# Shaping a minibinder for a bacterial STAS domain

The target was a bacterial STAS domain-containing protein, and the sequence used may represent just one domain of it.

Target sequence: MTSTSLEHEDLREDLRRIRLGGRLDMVGVGEIELRFTSLAASKPMRVLVDLTGVSFLASVGLRCIIHSARAQEQKGGRMALLVGDNTLVRSTLETVGVSDIIPVCSDEASAIDALSG

Starting minibinder, 74 residues: VSRAFRRVLERFLPPELLDAMLRALEKRFGVRIDTPAQFREVLRKNREANRPGNPLFFGDDEIDALERALDRLE

Here is the predicted structure of the unmutated complex.
Amino acid sequence: MTSTSLEHEDLREDLRRIRLGGRLDMVGVGEIELRFTSLAASKPMRVLVDLTGVSFLASVGLRCIIHSARAQEQKGGRMALLVGDNTLVRSTLETVGVSDIIPVCSDEASAIDALSG
Amino acid sequence: VSRAFRRVLERFLPPELLDAMLRALEKRFGVRIDTPAQFREVLRKNREANRPGNPLFFGDDEIDALERALDRLE
Repeated sequence: MTSTSLEHEDLREDLRRIRLGGRLDMVGVGEIELRFTSLAASKPMRVLVDLTGVSFLASVGLRCIIHSARAQEQKGGRMALLVGDNTLVRSTLETVGVSDIIPVCSDEASAIDALSG
Repeated sequence: VSRAFRRVLERFLPPELLDAMLRALEKRFGVRIDTPAQFREVLRKNREANRPGNPLFFGDDEIDALERALDRLE
């Protein structure tokens, strides 16, 4: 059973939450990448990417997220990552230095604050 | 790292963090990564370590695809 999921909600006119769940490995990313890119980077917005429900974040998943963050930044928008208490995903992001290029936040309020810049 | 080898890596790793990820892999697995052969050793070790609770960089399906891509390098 595939467990990769993507849901989204526009919390405000200029603020979108994209919630990813399950495995972001090569198969899982392949299933959702086009939708993710469209929602995360097709126009300038503040995008909160919620990774709290991600069970595995492989390199291709990280590559997908960073590519969209850079595309959003190029359009004048912004992205922040919500990891909550997901220690495996947080450890991966810290080990490779993602927080140097995308805010990595422990709760939704912090993520929304990071997007206010 | 040769240009061809780097192009393969960039299909699977974020280019923005490529060097940092290679250094993290070298540190995690104790293997220098300058050549495709050295990277294959890292992939083998990563597959053996793919278990809950490990900081993992590549899933098994990714490793399979990487190994096929590396087979095309000469």

The target's site combined nonpolar helical surfaces, including M26, V60, L62, I66, V96 and I101, with the charged residues D25, R63 and R70. In the starting complex, binder P14, L17, M21 and F57 supplied nonpolar contacts, while binder E10, F12, F57, D61 and E62 formed hydrogen bonds.

All structures and outcomes here were predicted by a model, so experiments might show different effects. Each candidate carried substitutions made to the running best, initially the starting binder, and was compared with it.

## 1. P14V, A24V, F57I and D61N

Combining P14V, A24V, F57I and D61N made binding far less likely, by the model. Binder loop residues P14 and F57 had rested against target L62, R63 and I66, and target T95 and V96, respectively. Binder A24 had grazed target T95, and D61 had hydrogen-bonded to the target backbone at M26 and V27. No reliable pose emerged, and the loss could not be assigned to one substitution.

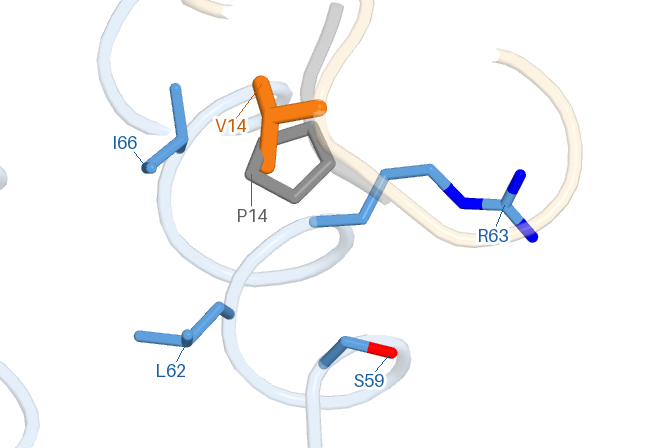
P14V beside target L62, R63 and I66, with the old side chain gray, the new one orange and target residues blue. Throughout, dashed lines are the polar contacts of just the one model drawn; a bond that most other predictions lack is treated as absent in the text.

## 2. G59A and D61E

With G59A and D61E, the candidate was expected to be a much weaker binder. Binder G59, in a loop, had brushed target F56 and A58, while D61 on helix 4 had lain against target D25 and M26. The new arrangement was uncertain. Glutamate keeps aspartate's charge but reaches farther, which may have misaligned the hydrogen bonds to the target backbone.

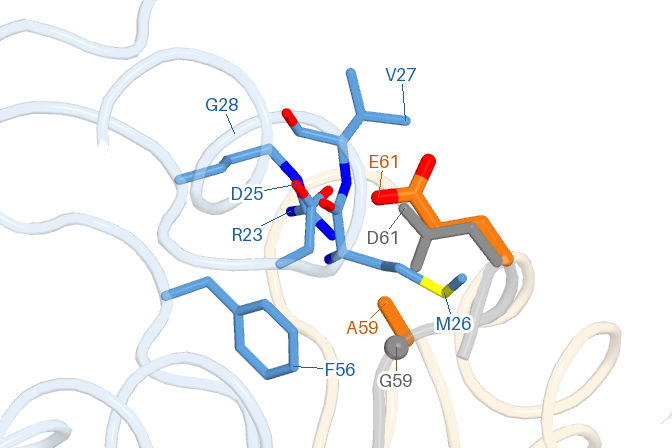
G59A and D61E, overlaid on the earlier pose, near target D25, M26, V27 and F56.

## 3. N54R

The single substitution N54R was inferior by the score. The loop asparagine had only skimmed target L88, and arginine found no lasting partner. Elsewhere, binder D61 lost its hydrogen bond to the backbone of target V27, suggesting that a loop change could disturb the adjoining helix.

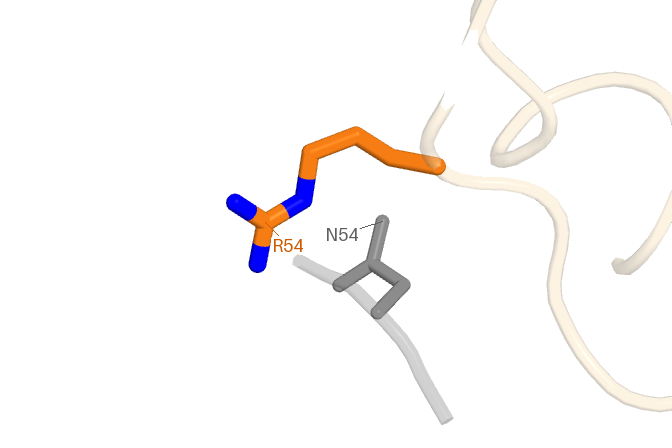
N54R, with the old binder overlaid on the new pose and no target residue near enough to draw.

## 4. P15V, P55G, E62V and L73A

The model judged a candidate with P15V, P55G, E62V and L73A far less likely to bind. Binder E62, on helix 4, had contacted target M26, S59 and V60 and hydrogen-bonded to the V60 backbone. Binder P15 had grazed target R63, while P55 and L73 had no consistent partners. Without a dependable new pose, lost contacts could not be distinguished from altered loop flexibility.

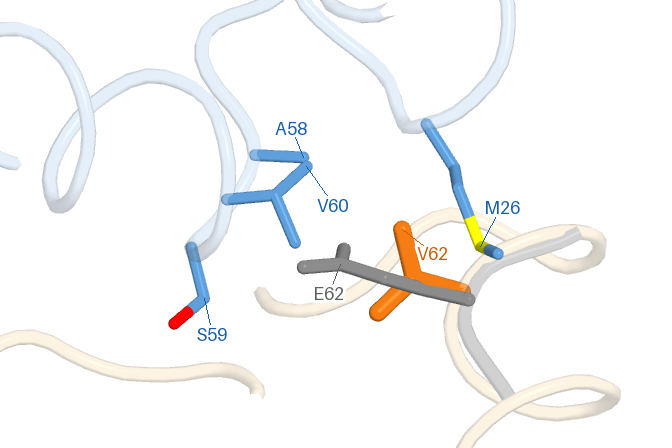
E62V, overlaid on the earlier pose, near target M26, S59 and V60.

## 5. A20V and F58Y

Pairing A20V with F58Y gave a far inferior candidate by the score. Binder A20, on helix 2, had lightly touched target V96, and loop residue F58 had leaned on target S59. Both replacements added bulk, so crowding was plausible, but the model could not place the binder reliably.

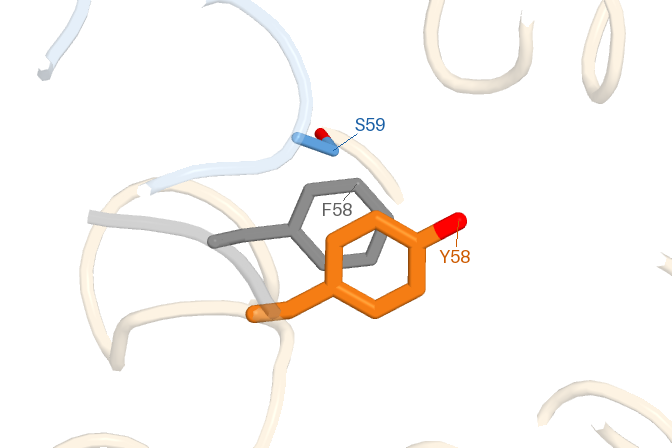
F58Y beside target S59.

## 6. L13M

L13M alone was expected to give a stronger binder, and it entered the running best. Methionine at this loop position only grazed target S59 and R63, as leucine had. However, binder E16 traded its contact with target I66 for a salt bridge to R70, and binder F57 gained contact with target T92. The more flexible side chain may have let its neighbours settle differently.

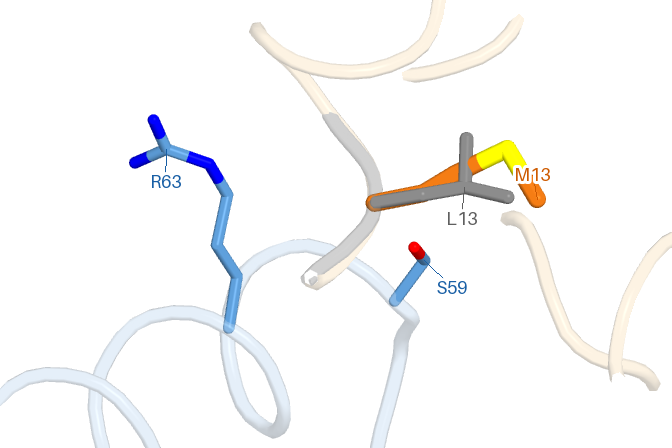
L13M near target S59 and R63.

## 7. G59S and A69E

G59S with A69E was superior by the score, and both were carried forward. The binder's new S59 lay against target D25 and F56, where glycine had offered little contact, and binder E62 gained a hydrogen bond to the backbone of target S59. Binder E69, on helix 4, made no lasting contact. A small polar side chain filling space was the likelier explanation, although neither substitution was tested alone.

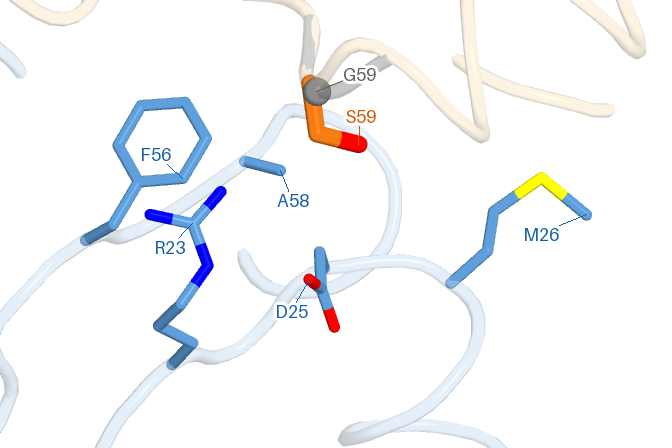
G59S near target D25, F56 and A58.

## 8. R11K and E62V

A much weaker binder was expected from R11K plus E62V. Binder R11, on helix 1, had just reached target R63, whereas E62 had hydrogen-bonded to the target backbone at S59 and V60. Valine's side chain cannot make those bonds, which may have mattered in this particular sequence, but no trustworthy pose was available to check.

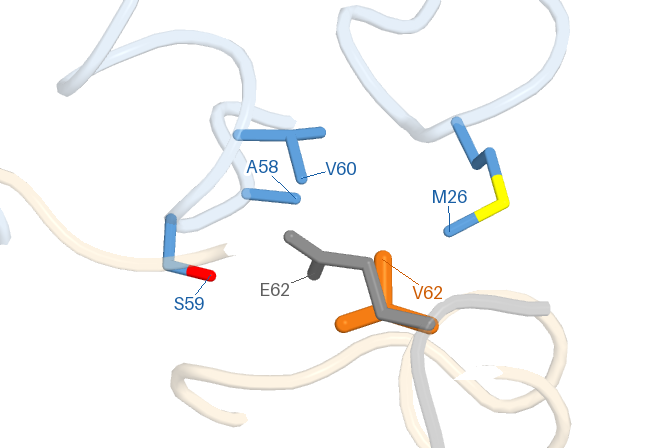
E62V beside target M26, A58, S59 and V60.

## 9. E10M, F12L, F57L and D61N

Together, E10M, F12L, F57L and D61N were far inferior by the score. The backbone of binder E10 had bonded to target R63. Binder F12 had covered target M26 and V60, and F57 had covered target T92, T95 and V96. The new complex was poorly defined. Losing two aromatic rings, or the charge on binder D61, could have contributed.

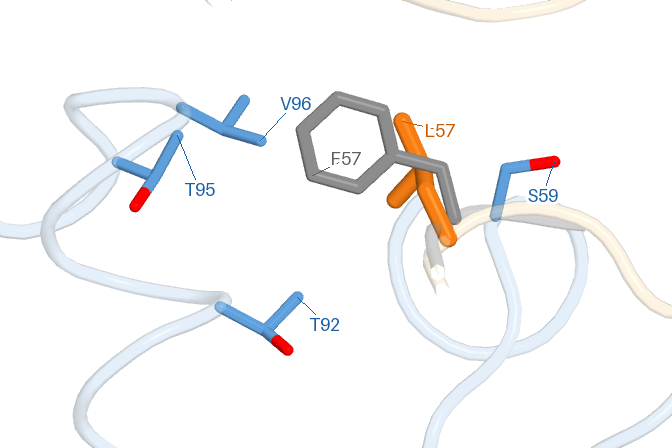
F57L near target S59, T92, T95 and V96.

## 10. F12I and L17M

F12I and L17M left the candidate far less likely to bind, by the model. Binder F12, on helix 1, had combined nonpolar packing with backbone hydrogen bonds to target S59 and V60. Binder loop residue L17 had nestled among target I66, V96, V98 and I101. No convincing pose remained although both replacements were hydrophobic, suggesting that shape mattered at one or both positions.

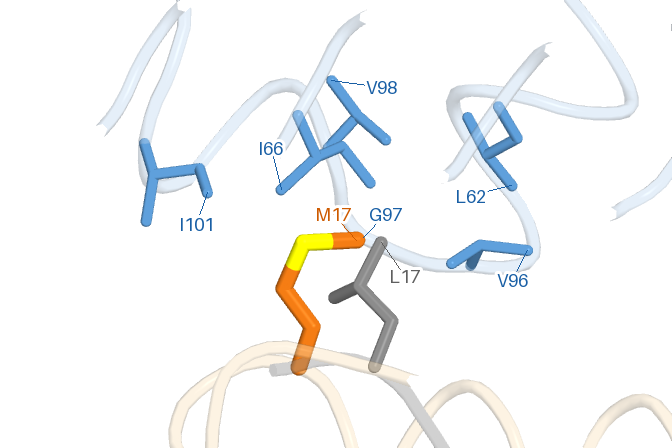
L17M among target I66, V96, V98 and I101.

## 11. E16M and M21S

The candidate bearing E16M and M21S was expected to bind much more weakly. Binder M16 lay against target R70 and I101 but could not keep the salt bridge to R70. On helix 2, serine only grazed target V96, which M21 had covered. Binder F57 also lost target T92 and T95, and binder S59 lost target D25. The new methionine contacts apparently did not offset these losses.

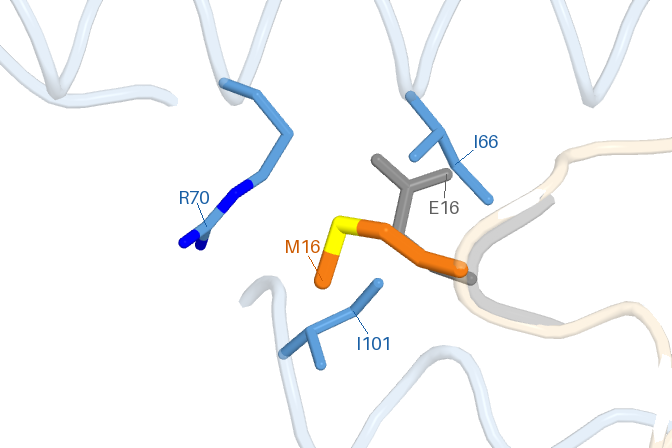
E16M near target I66, R70 and I101.

## 12. F12R, L56W, S59E and E62Q

By the score, the combination of F12R, L56W, S59E and E62Q was far inferior. Its placement was unresolved, leaving only the old contacts as a guide. Arginine put a charge where binder F12 had met nonpolar target M26 and V60, and binder E59 risked repulsion from target D25. The bulkier W56 and uncharged Q62 in the binder might also have contributed.

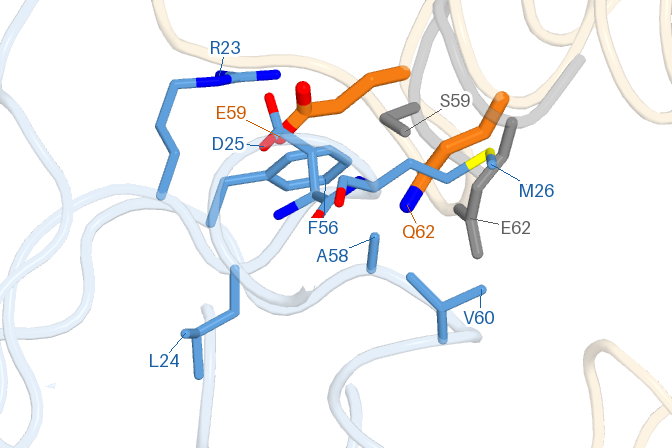
S59E and E62Q, overlaid on the earlier pose, near target D25, M26, F56 and V60.

## 13. P14Y and S59V

After P14Y and S59V, binding was far less likely in the model. Binder P14 had fitted against target L62, R63 and I66, and binder S59 against target D25 and F56. Tyrosine removed proline's backbone constraint, and valine put a branched nonpolar group near an acid. Either could have upset its loop, though the new pose was too uncertain to tell.

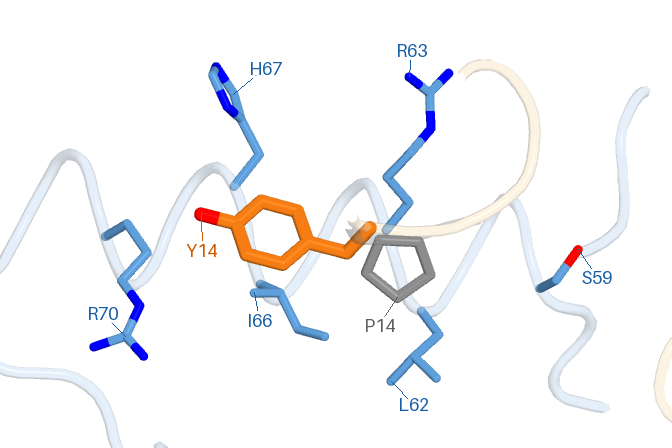
P14Y near target L62, R63, I66 and H67.

## 14. V31I, N50L, F58L and E62V

V31I, N50L, F58L and E62V yielded what was expected to be a stronger binder, which became the running best. Binder V62 kept contact with target V60 without glutamate's hydrogen bonds, L58 only brushed target F56 and S59, and positions 31 and 50 stayed off the interface. Binder M21 and F57 gained packing against target S59, while F57 lost target T92 and T95.

These contacts did not clearly explain the gain. Since E62V had also appeared in candidates 4 and 8, its effect may have depended on the accompanying substitutions.

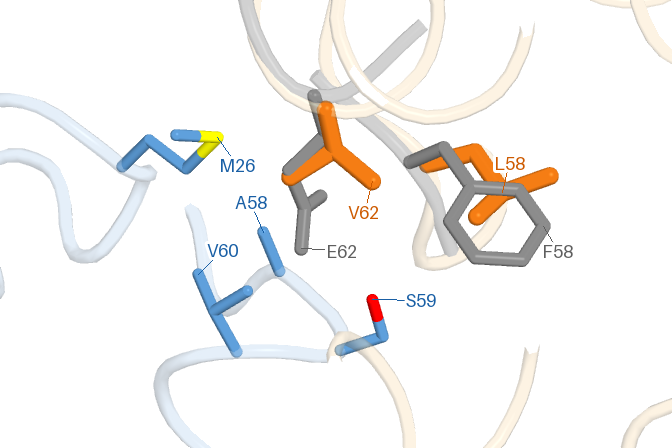
E62V and F58L near target M26, S59 and V60.

## 15. R11H and D61E

R11H combined with D61E proved far inferior by the score. Binder R11 had been marginal at target R63, whereas D61 had held the target backbone at M26 and V27. As in candidate 2, a longer acid at position 61 came with an unreliable pose, again suggesting that reach mattered.

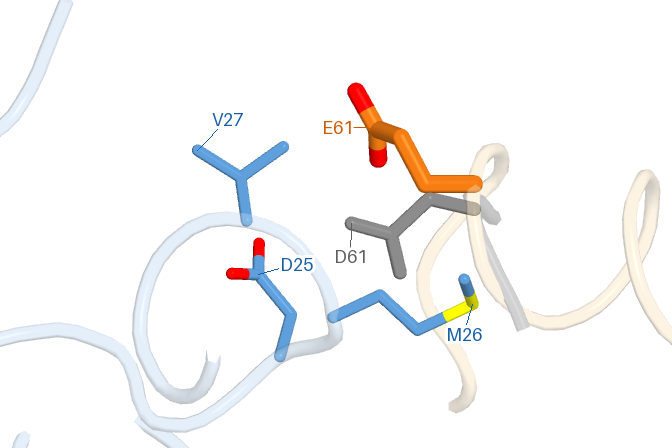
D61E, overlaid on the earlier pose, beside target D25, M26 and V27.

## 16. L56I and D61F

With L56I and D61F, the model found binding much less likely. Binder L56, in a loop, had scarcely met target F56. Phenylalanine at binder position 61 removed a like charge beside target D25, but also the oxygens that accepted backbone hydrogen bonds. That trade was probably unfavorable, although no clear pose emerged.

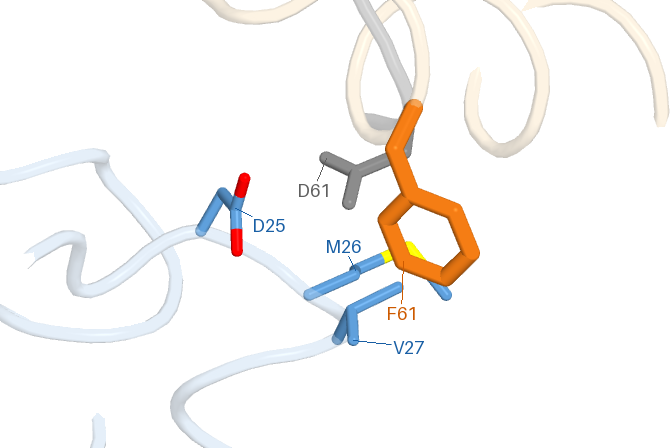
D61F, overlaid on the earlier pose, beside target D25, M26 and V27.

## 17. R11K and P52E

R11K and P52E made the candidate more likely to bind, by the model, and both joined the running best. Lysine grazed target R63 as arginine had, position 52 on binder helix 3 remained without a steady partner, and binder F57 lost its packing against target S59. The contacts did not account for the improvement.

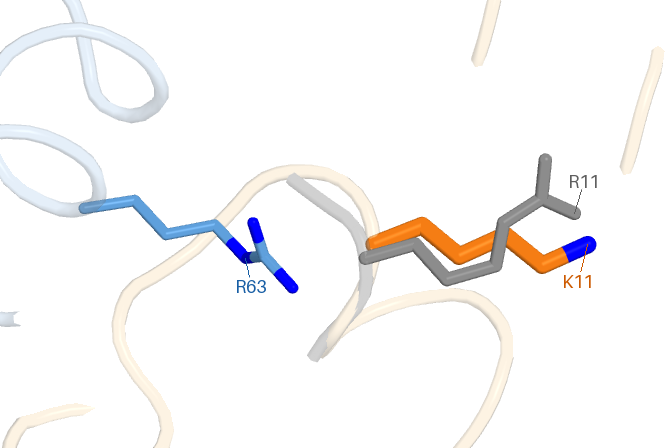
R11K near target R63.

## 18. M13Q and D61I

M13Q plus D61I was expected to produce a far weaker binder. Binder M13 had made only glancing contact with target S59 and R63. Isoleucine could not reproduce the hydrogen bonds from binder D61 to target M26 and V27, a plausible cause, though the pose was uncertain and M13Q could have shared responsibility.

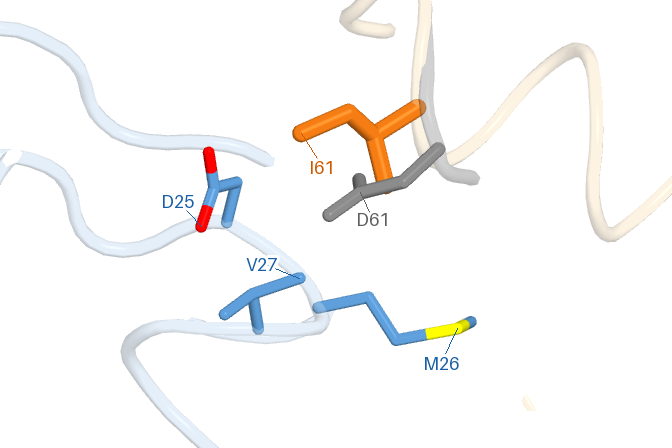
D61I beside target D25, M26 and V27.

## 19. L22V and P55G

L22V with P55G was about level by the score, so the running best was retained. Position 22 on binder helix 2 had no persistent target contact before or after. Binder P55 had rested on target F56, which glycine only skimmed, suggesting that this loop contact contributed little.

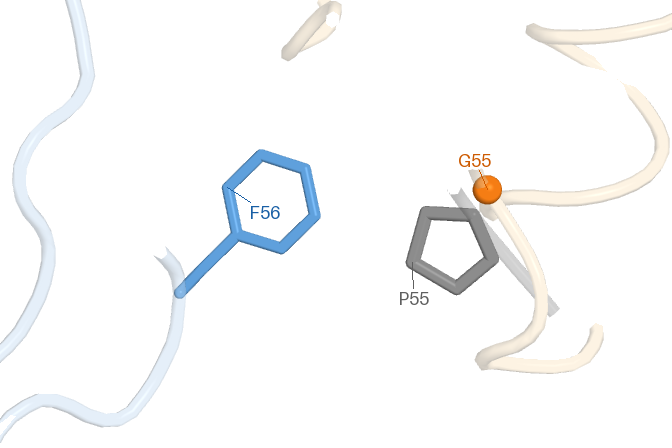
P55G beside target F56.

## The overall best and what the target favors

Candidate 17 was the overall best, far superior to the start by the score and with a confidently predicted interface. It carried R11K, L13M, V31I, N50L, P52E, F58L, G59S, E62V and A69E.

Final sequence: VSRAFRRVLEKFMPPELLDAMLRALEKRFGIRIDTPAQFREVLRKNREALREGNPLFLSDDVIDALERELDRLE

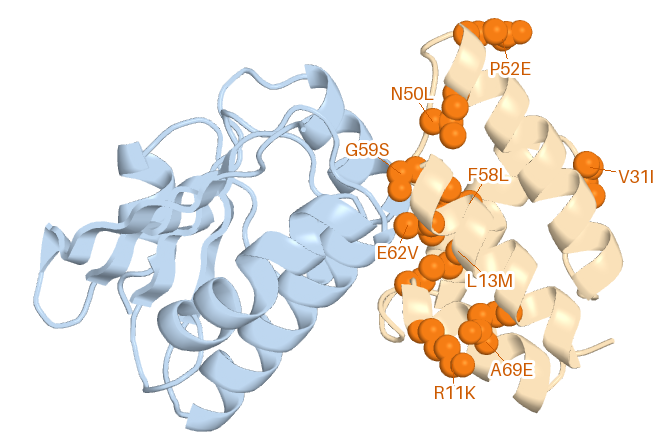
The final complex, with the target pale blue, the binder pale orange and side chains differing from the start as orange spheres.

The predictions favored a closely fitted nonpolar face on the binder: aromatic F12 against target M26 and V60, compact P14 against target L62, R63 and I66, and L17, M21 and F57 around target V96. Backbone hydrogen bonds from binder E10, F12 and F57 tied this face to the target helix bearing S59, V60 and R63. Methionine at binder position 13 was the only gain isolated by a single substitution, and it seemed to act indirectly.

Among the binder's polar residues, the predictions favored an acid at 16 facing target R70, a small serine at 59 beside target F56, and aspartate at 61 bonding to the target backbone at M26 and V27, despite nearby target D25. Binder position 62 accommodated glutamate or, in a suitable sequence, valine against target M26 and V60.

The predictions argued against replacing binder D61, since every candidate with asparagine, glutamate, phenylalanine or isoleucine there fared far worse. They also disfavored reshaping binder F12, P14, L17 or F57, shrinking M21, neutralizing E16, or placing valine or glutamate at 59. Each of those substitutions came with others, so these cautions remained inferences from combinations.